# Side-chain replacements in a minibinder for a CGNR zinc finger protein

The target is a zinc finger CGNR domain-containing protein from Micrococcales.

Target sequence: MVFAPDTEMSIAAAVEIVNTARRRDGHDAMATTDDVTEFYTRWGYTARHDGDEAELAAMRDARDQIAHLWDVDRDTAAGVLNEMLARGGAVPYLTRHDDLDWHLHGTAPGAPLATVLLVETAMAMSDVVRSAEYDRLQRCEADDCDAVLVDLSRNRSRRFCDVNGCANRAHVAAYRARRAGSPVPRQGDVAP

Starting binder sequence: DREFVRRELAKLLGILALLQAEHGDDENVRYMINYYMREFSFLEWRLRNSDDPEEKAEIKQEIVELVEKARAYLGRQREKKRRREGQ

Structure prediction before any mutation:
Amino acid sequence: MVFAPDTEMSIAAAVEIVNTARRRDGHDAMATTDDVTEFYTRWGYTARHDGDEAELAAMRDARDQIAHLWDVDRDTAAGVLNEMLARGGAVPYLTRHDDLDWHLHGTAPGAPLATVLLVETAMAMSDVVRSAEYDRLQRCEADDCDAVLVDLSRNRSRRFCDVNGCANRAHVAAYRARRAGSPVPRQGDVAP
Amino acid sequence: DREFVRRELAKLLGILALLQAEHGDDENVRYMINYYMREFSFLEWRLRNSDDPEEKAEIKQEIVELVEKARAYLGRQREKKRRREGQ
């Protein structure tokens, strides 16, 4: 792993919420209060979950704020992240539960879900800024895709999002282009 | 990978449903239910975002271990309940 597990988990959730607006079929996977509940449940949040239209609107606004991180450079991002932390009232504190030993929470108990998402994202992306790894924030390289990713591979080899099948489509297209454009030489026919 | 994830998720959801139904009045149990779900979602995300067969095998093993941890946790909650009721 490139970062600590809690950092990479927060990055994963941030990428996933941004990409709810980035589906090839135009479907917005954060359009209803049920969509918020699905995201909440999938990512196991313990934050306040009101389940109403105000929460949905706040989650959609948080999505837009997080998406902006892919539109700015490292130096600009630092100011954006500082504002997210300040607005969210980030107050790190230690807690534990049953089989989980002492660990950090970034927001006070009772904070709204969107606030928790923004603070956790800002804390995780602060690690990315501090480690000079901001170029891992990338857009999908597929021609007709606006989805985002954070490249967490050790060799920096990620090129495509994980929501639109773009890696598989590119692999299939490259395979077909090689077969259509150039016969594969027989073994021994064309030696370099 | 899709079929593997579907099978392991089904196991986990079954365990978490029992934890909720049998012990969901305990705030710590509700927190742990959410924790196991969050960890699973993260491991599944990592699996989708790995191209390395060795790393994928390690992630799959971590998923299996997470499900077993949740199963063990259910067992401990059932044992605690039996002890309280036997007094």
């Amino acid at each position: 792993m490139v970062f600590a597990p809690d950092t990479e988990m927060s990055i994963a959730a941030a990428v996933e919420i941004v990409n709810t607006a980035r589906r090839r079929d135009g479907h917005d996977a954060m359009a209803t209060t049920d969509d918020v509940t699905e995201f909440y449940t999938r990512w196991g949040y313990t934050a306040r979950h009101d389940g109403d239209e105000a929460e949905l609107a706040a989650m959609r606004d948080a999505r837009d704020q997080i998406a902006h991180l892919w539109d700015v450079d490292r130096d600009t991002a630092a100011g954006v992240l500082n504002e997210m932390l300040a607005r969210g009232g980030a107050v790190p504190y230690l807690t534990r539960h049953d089989d989980l030993d002492w660990h950090l929470h970034g927001t006070a108990p009772g904070a709204p879900l969107a606030t928790v998402l923004l603070v956790e994202t800002a804390m995780a992306m602060s690690d990315v800024v501090r480690s000079a790894e901001y170029d891992r924030l990338q857009r999908c390289e597929a021609d007709d895709c606006d989805a985002v990713l954070v490249d967490l591979s050790r060799n920096r080899s990620r090129r495509f999002c994980d929501v639109n099948g773009c890696a598989n489509r590119a692999h299939v297209a490259a395979y077909r282009a090689r077969r259509a454009g150039s016969p594969v030489p027989r073994q021994g026919d064309v030696a370099p | 990978d899709r079929e593997f994830v579907r099978r392991e998720l089904a196991k986990l959801l079954g365990i978490l449903a029992l934890l909720q139904a049998e012990h969901g009045d305990d705030e710590n149990v509700r927190y742990m239910i959410n924790y196991y779900m969050r960890e699973f979602s993260f491991l599944e995300w990592r699996l989708r975002n790995s191209d390395d067969p060795e790393e994928k095998a390690e992630i799959k093993q971590e998923i299996v271990e997470l499900v077993e941890k949740a199963r063990a946790y259910l067992g401990r909650q059932r044992e605690k309940k039996r002890r309280r009721e036997g007094q």

Nothing here has been tested in an assay: all structures and effects on binding are a model's predictions.

## R2->E

Binder R2, in helix 1, makes no lasting contact with the target, so does reversing its charge matter?

The replacement is computed to be unfavorable, and the starting sequence remains the working design. Glutamate makes no lasting contact either, so the interface does not explain the result.

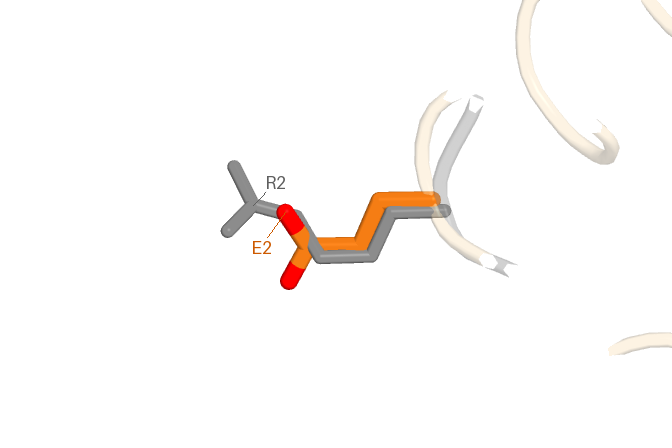
R2->E, with the old side chain gray and the new one orange; target residues, blue in close-ups, are too distant to appear. In every panel, a dashed line is a polar contact in that particular model; only those that persist from model to model count as bonds in the text.

## S41->T

In helix 2, binder S41 hydrogen-bonds to the backbone of target R42 and rests against R42 and W43. What does an extra methyl group do?

Predicted affinity is higher, and T41 joins the working design. Threonine keeps the same contacts, so its methyl probably fills the space more snugly while the hydroxyl preserves the bond.

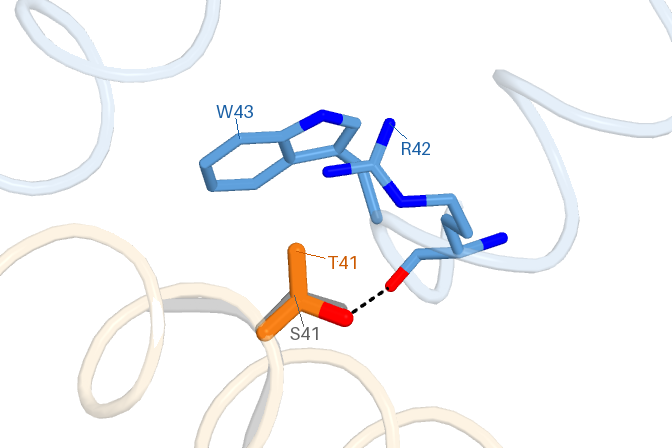
S41->T beside target R42 and W43.

## W45->H

Binder W45, a turn further along, lies against target A12, E16 and L152. How does histidine fare there?

This design is computed to be unfavorable, so W45 stays. Histidine touches only target A12, and binder R48 loses its salt bridge to target E16. The smaller, more polar ring likely covers this partly hydrophobic patch less well.

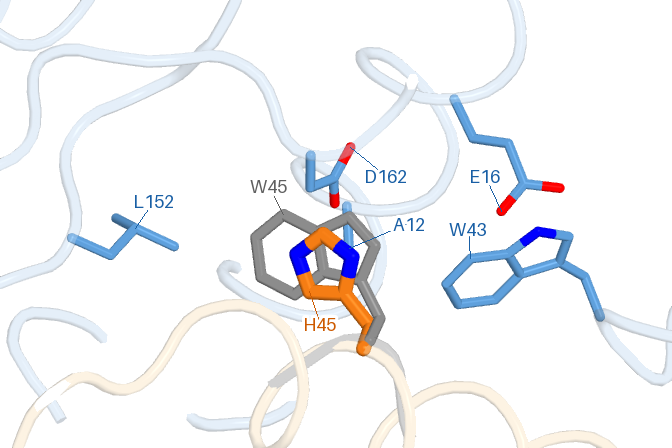
W45->H with target A12, E16, W43, L152 and D162.

## T41->K

What happens when lysine replaces binder T41, which sits against target R42 and W43 and bonds to the R42 backbone?

Predicted affinity is far lower, and T41 is retained. The model cannot place the binder reliably, so the new contacts are unknown. A long, positive side chain plausibly cannot fit where serine and threonine do, especially beside an arginine.

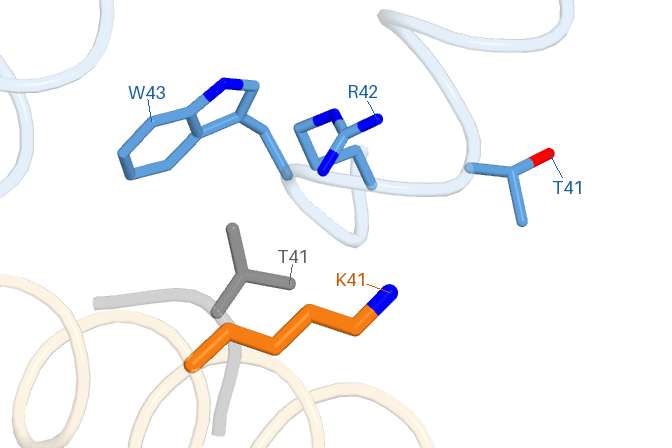
Binder T41->K with the target's T41, R42 and W43.

## W45->I

Binder W45 spans target A12, E16 and L152. What about isoleucine, which is hydrophobic but has no ring?

The replacement is computed to be unfavorable and is dropped. Isoleucine touches target W43 instead. Binder R38 and R48 gain hydrogen bonds to the target backbone, but R48 loses target E16, and binder N49 and D51 each lose a bond to target R158. Hydrophobicity alone seems insufficient here.

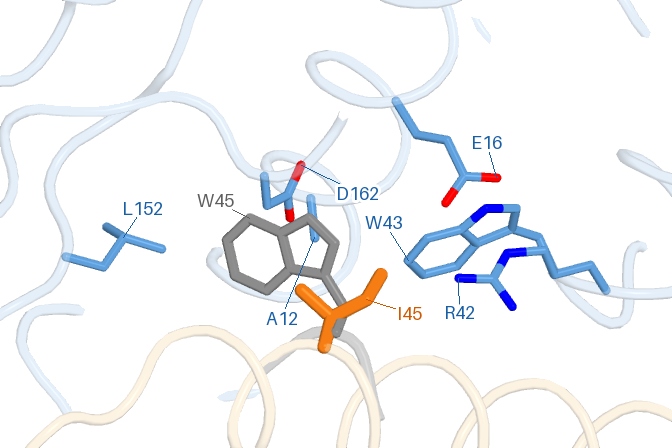
W45->I among target A12, E16, R42, W43, L152 and D162.

## N49->D

Binder N49, late in helix 2, hydrogen-bonds to target R158 and D162. How does an acid compare with this amide?

Predicted affinity is lower, so the working design keeps N49. Aspartate forms a salt bridge with target R158 but leaves D162, probably through charge repulsion. Binder W45 and R46 also lose touch with target E16 and M1, respectively.

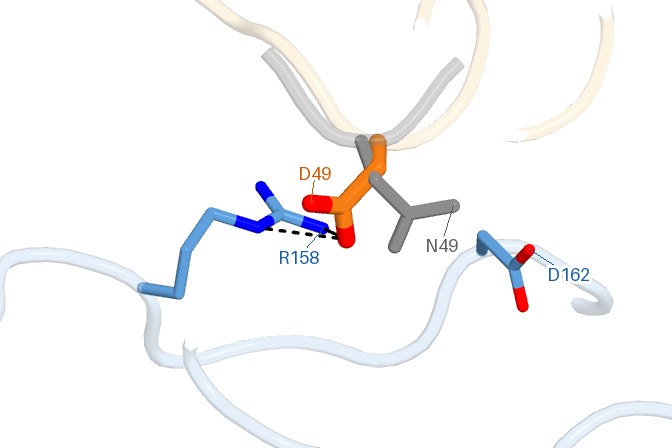
N49->D with target R158 and D162.

## R48->M

Binder R48, in helix 2, forms salt bridges with target E16 and D162, yet lies near the target's positive R42. What does uncharged methionine change?

It is computed to be unfavorable, and R48 stays. Methionine finds no steady partner, and binder W45 loses contact with target E16. The salt bridges apparently outweigh the nearby repulsion.

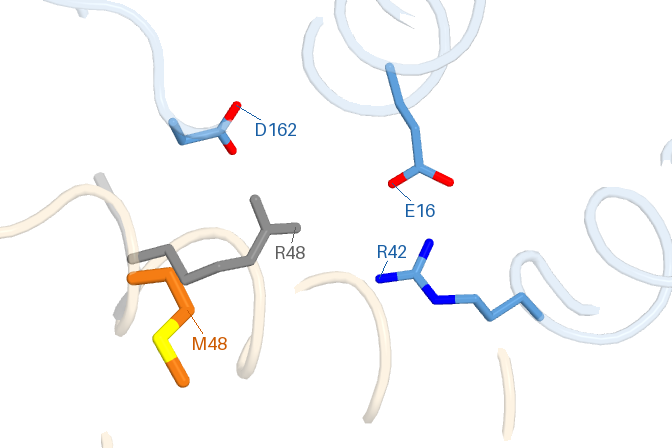
R48->M with target E16, R42 and D162.

## W45->F

How does phenylalanine compare with binder W45, which covers target A12, E16 and L152?

Predicted affinity is about the same, and W45 is kept. Phenylalanine touches only target A12, while binder R38 gains a bond to the backbone of target W43. Unlike histidine and isoleucine, it preserves the bridge from binder R48 to target E16. A large, hydrophobic aromatic ring may be what matters.

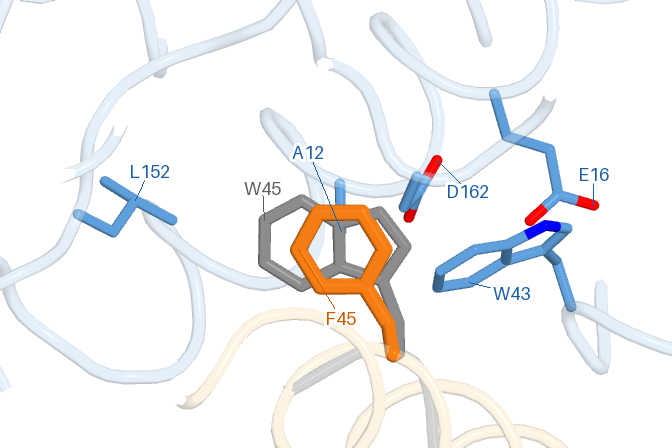
W45->F with target A12, E16, W43, L152 and D162.

## N28->D

Early in helix 2, binder N28 leans against target D98. What follows from making it acidic?

The replacement is computed to be roughly neutral and is not adopted. Aspartate hydrogen-bonds to target H97 but remains beside the negative D98, so gain and cost may cancel.

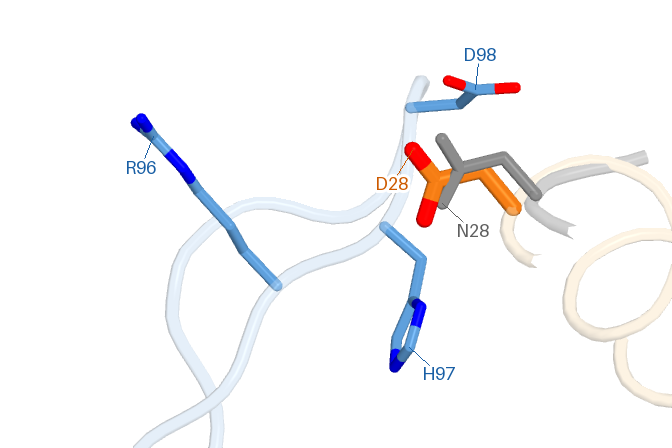
N28->D near target R96, H97 and D98.

## N34->P + N49->Q

In helix 2, binder N34 touches target G44 and T46, while N49 bonds to target R158 and D162. What do a proline and a longer amide do together?

Predicted affinity is higher, and both enter the working design. P34 keeps the same neighbors, and Q49 still bonds to both partners, though without the backbone bond. Binder N28 gains a hydrogen bond to target D98, while binder Y31 loses target L100, H103 and H105.

A neutral amide may suit the oppositely charged pair, and proline, though it often disrupts helices, may seat this stretch differently. Neither replacement can be credited alone.

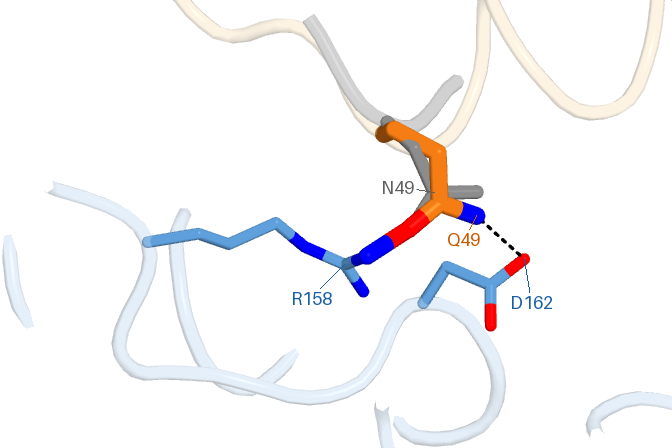
N49->Q with target R158 and D162.

## D51->N

Binder D51, in a loop, now has no steady target partner. Does removing its charge matter?

Predicted affinity is essentially unchanged, so D51 stays. Asparagine only grazes target R158, and binder Q49 no longer rests against that arginine. This position appears to contribute little at this stage.

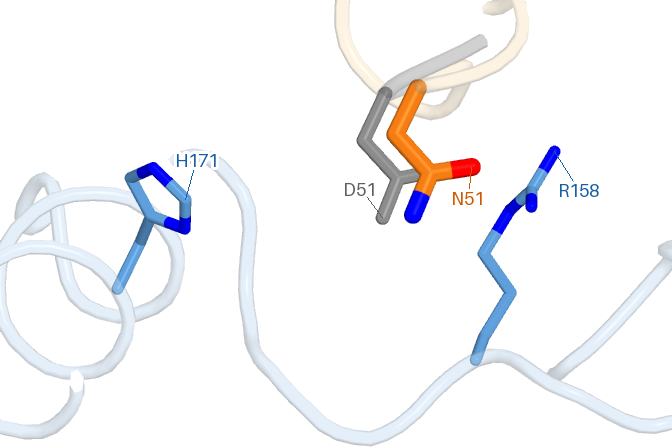
D51->N with target R158 and H171.

## Y35->N

Binder Y35, in helix 2, lies against target L100. What happens when a small amide replaces its ring?

The design is computed to be favorable, and N35 is carried forward. Asparagine touches the same leucine, so the contacts offer no clear explanation. Perhaps less bulk is easier to fit beside this target loop.

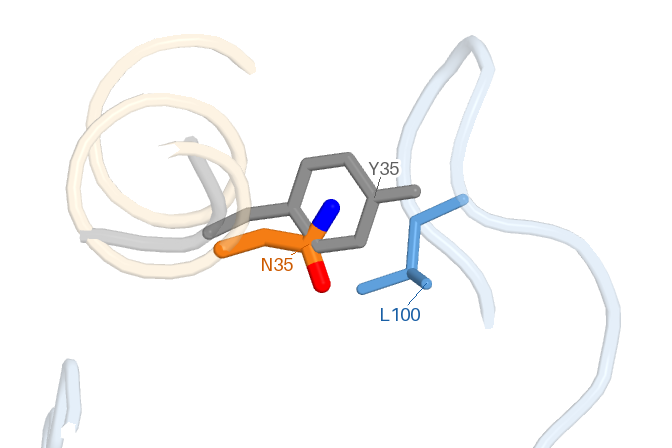
Y35->N beside target L100.

## E44->D

Binder E44, in helix 2, forms a salt bridge with target R42. What if it is one carbon shorter?

The computed effect is about neutral, and E44 remains. Aspartate makes no lasting target contact, which suggests that this bridge adds little.

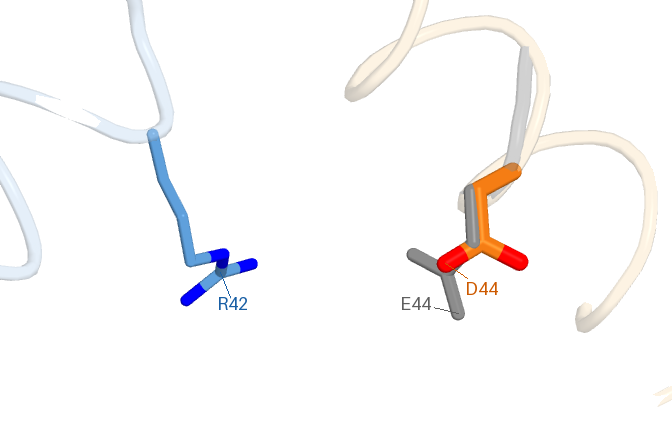
E44->D beside target R42.

## A21->R + N28->D

Binder A21, in helix 1, has no steady target contact, whereas N28 now hydrogen-bonds to target H97 and D98. How does charging both positions turn out?

Predicted affinity stays about level, and neither replacement is kept. R21 finds no target partner, and D28 keeps the H97 bond but trades the D98 bond for a like-charge encounter. As before, position 28 seems to tolerate either side chain.

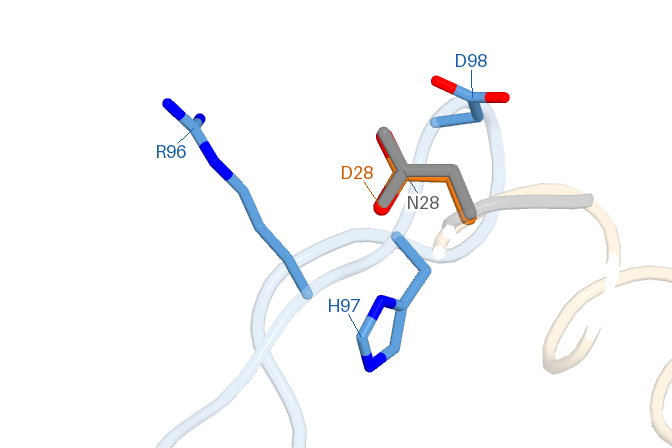
N28->D, one of the paired replacements, with target R96, H97 and D98.

## A70->T

Binder A70, in helix 3, does not engage the target. Does a branched, polar residue change anything?

It is computed to be roughly neutral, so A70 stays. Binder M32 gains contact with target H97, but threonine itself remains off the interface, which likely limits its effect.

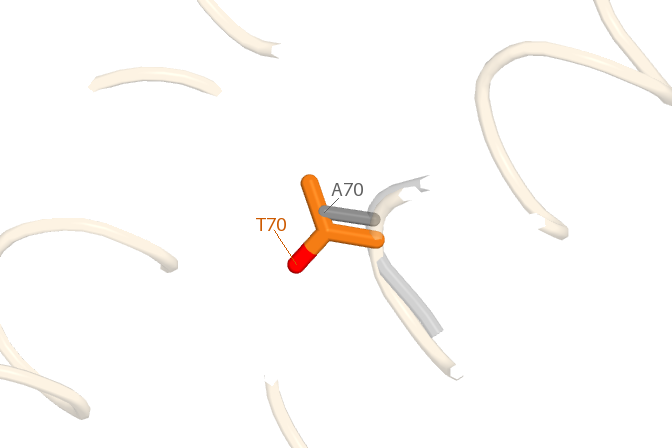
A70->T, with no target residue near enough to draw.

## L12->N

What happens when binder L12, in helix 1 and without a steady target contact, becomes polar?

Predicted affinity is much the same, and L12 is retained. Asparagine also has no target partner, the probable reason. This does not establish that the binder's fold would be equally stable.

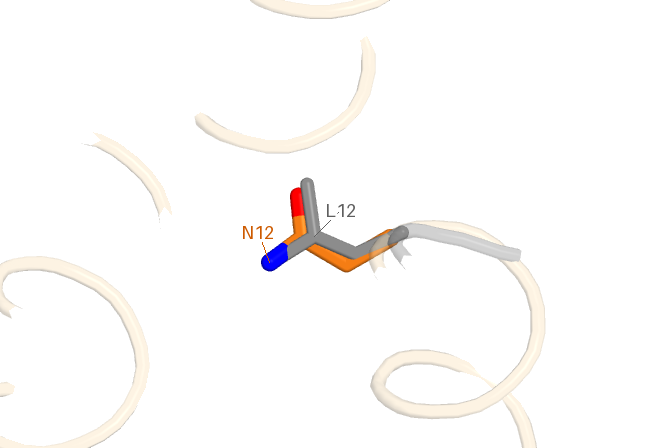
L12->N, with no target residue close enough to show.

## R38->N

Binder R38, midway along helix 2, touches target M9 and W43, bonds to the W43 backbone and forms a salt bridge with target E120. How does asparagine compare?

Predicted affinity is lower, so R38 stays. Asparagine merely touches W43, apparently lacking the reach and charge for the other interactions.

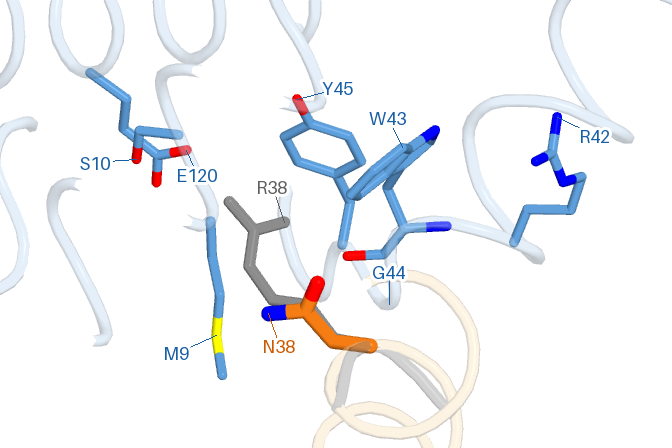
R38->N with nearby target residues, including M9, W43 and E120.

## The resulting design and what the target wants

The best design carries N34->P + Y35->N + S41->T + N49->Q. Its predicted affinity is far higher than that of the start, and its interface is modelled with confidence.

Final sequence: DREFVRRELAKLLGILALLQAEHGDDENVRYMIPNYMREFTFLEWRLRQSDDPEEKAEIKQEIVELVEKARAYLGRQREKKRRREGQ

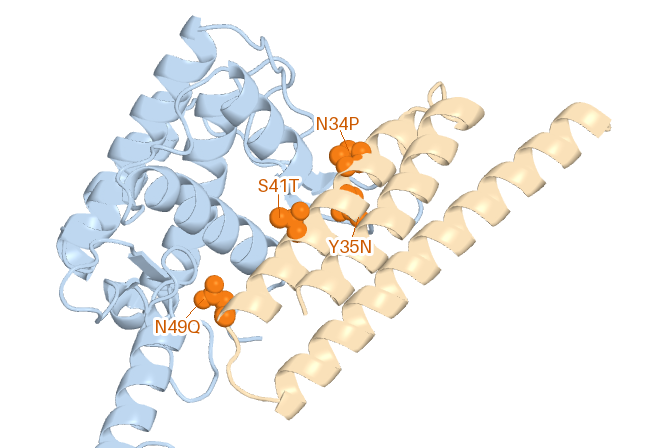
The final complex, with the target pale blue, the binder pale orange and replaced side chains as orange spheres.

Binder helix 2 carries most of the interface. The predictions favor a small hydroxyl residue at position 41, preferably threonine, against target R42 and W43, and tryptophan or phenylalanine at 45, over target A12. They favor arginines at 38 and 48, the first reaching target E120 and the second E16 and D162. A neutral amide suits 49, beside target R158 and D162, with glutamine supported only alongside proline at 34. Asparagine is preferred to tyrosine at 35.

Binder F42 also lies against the target's N-terminal stretch, and binder Y73 and R76 meet target D98 and D99, but no design probes these positions.

The predictions argue most strongly against lysine at binder position 41. They also disfavor histidine or isoleucine at 45, aspartate at 49, asparagine at 38, methionine at 48 and, for no evident reason, glutamate at 2.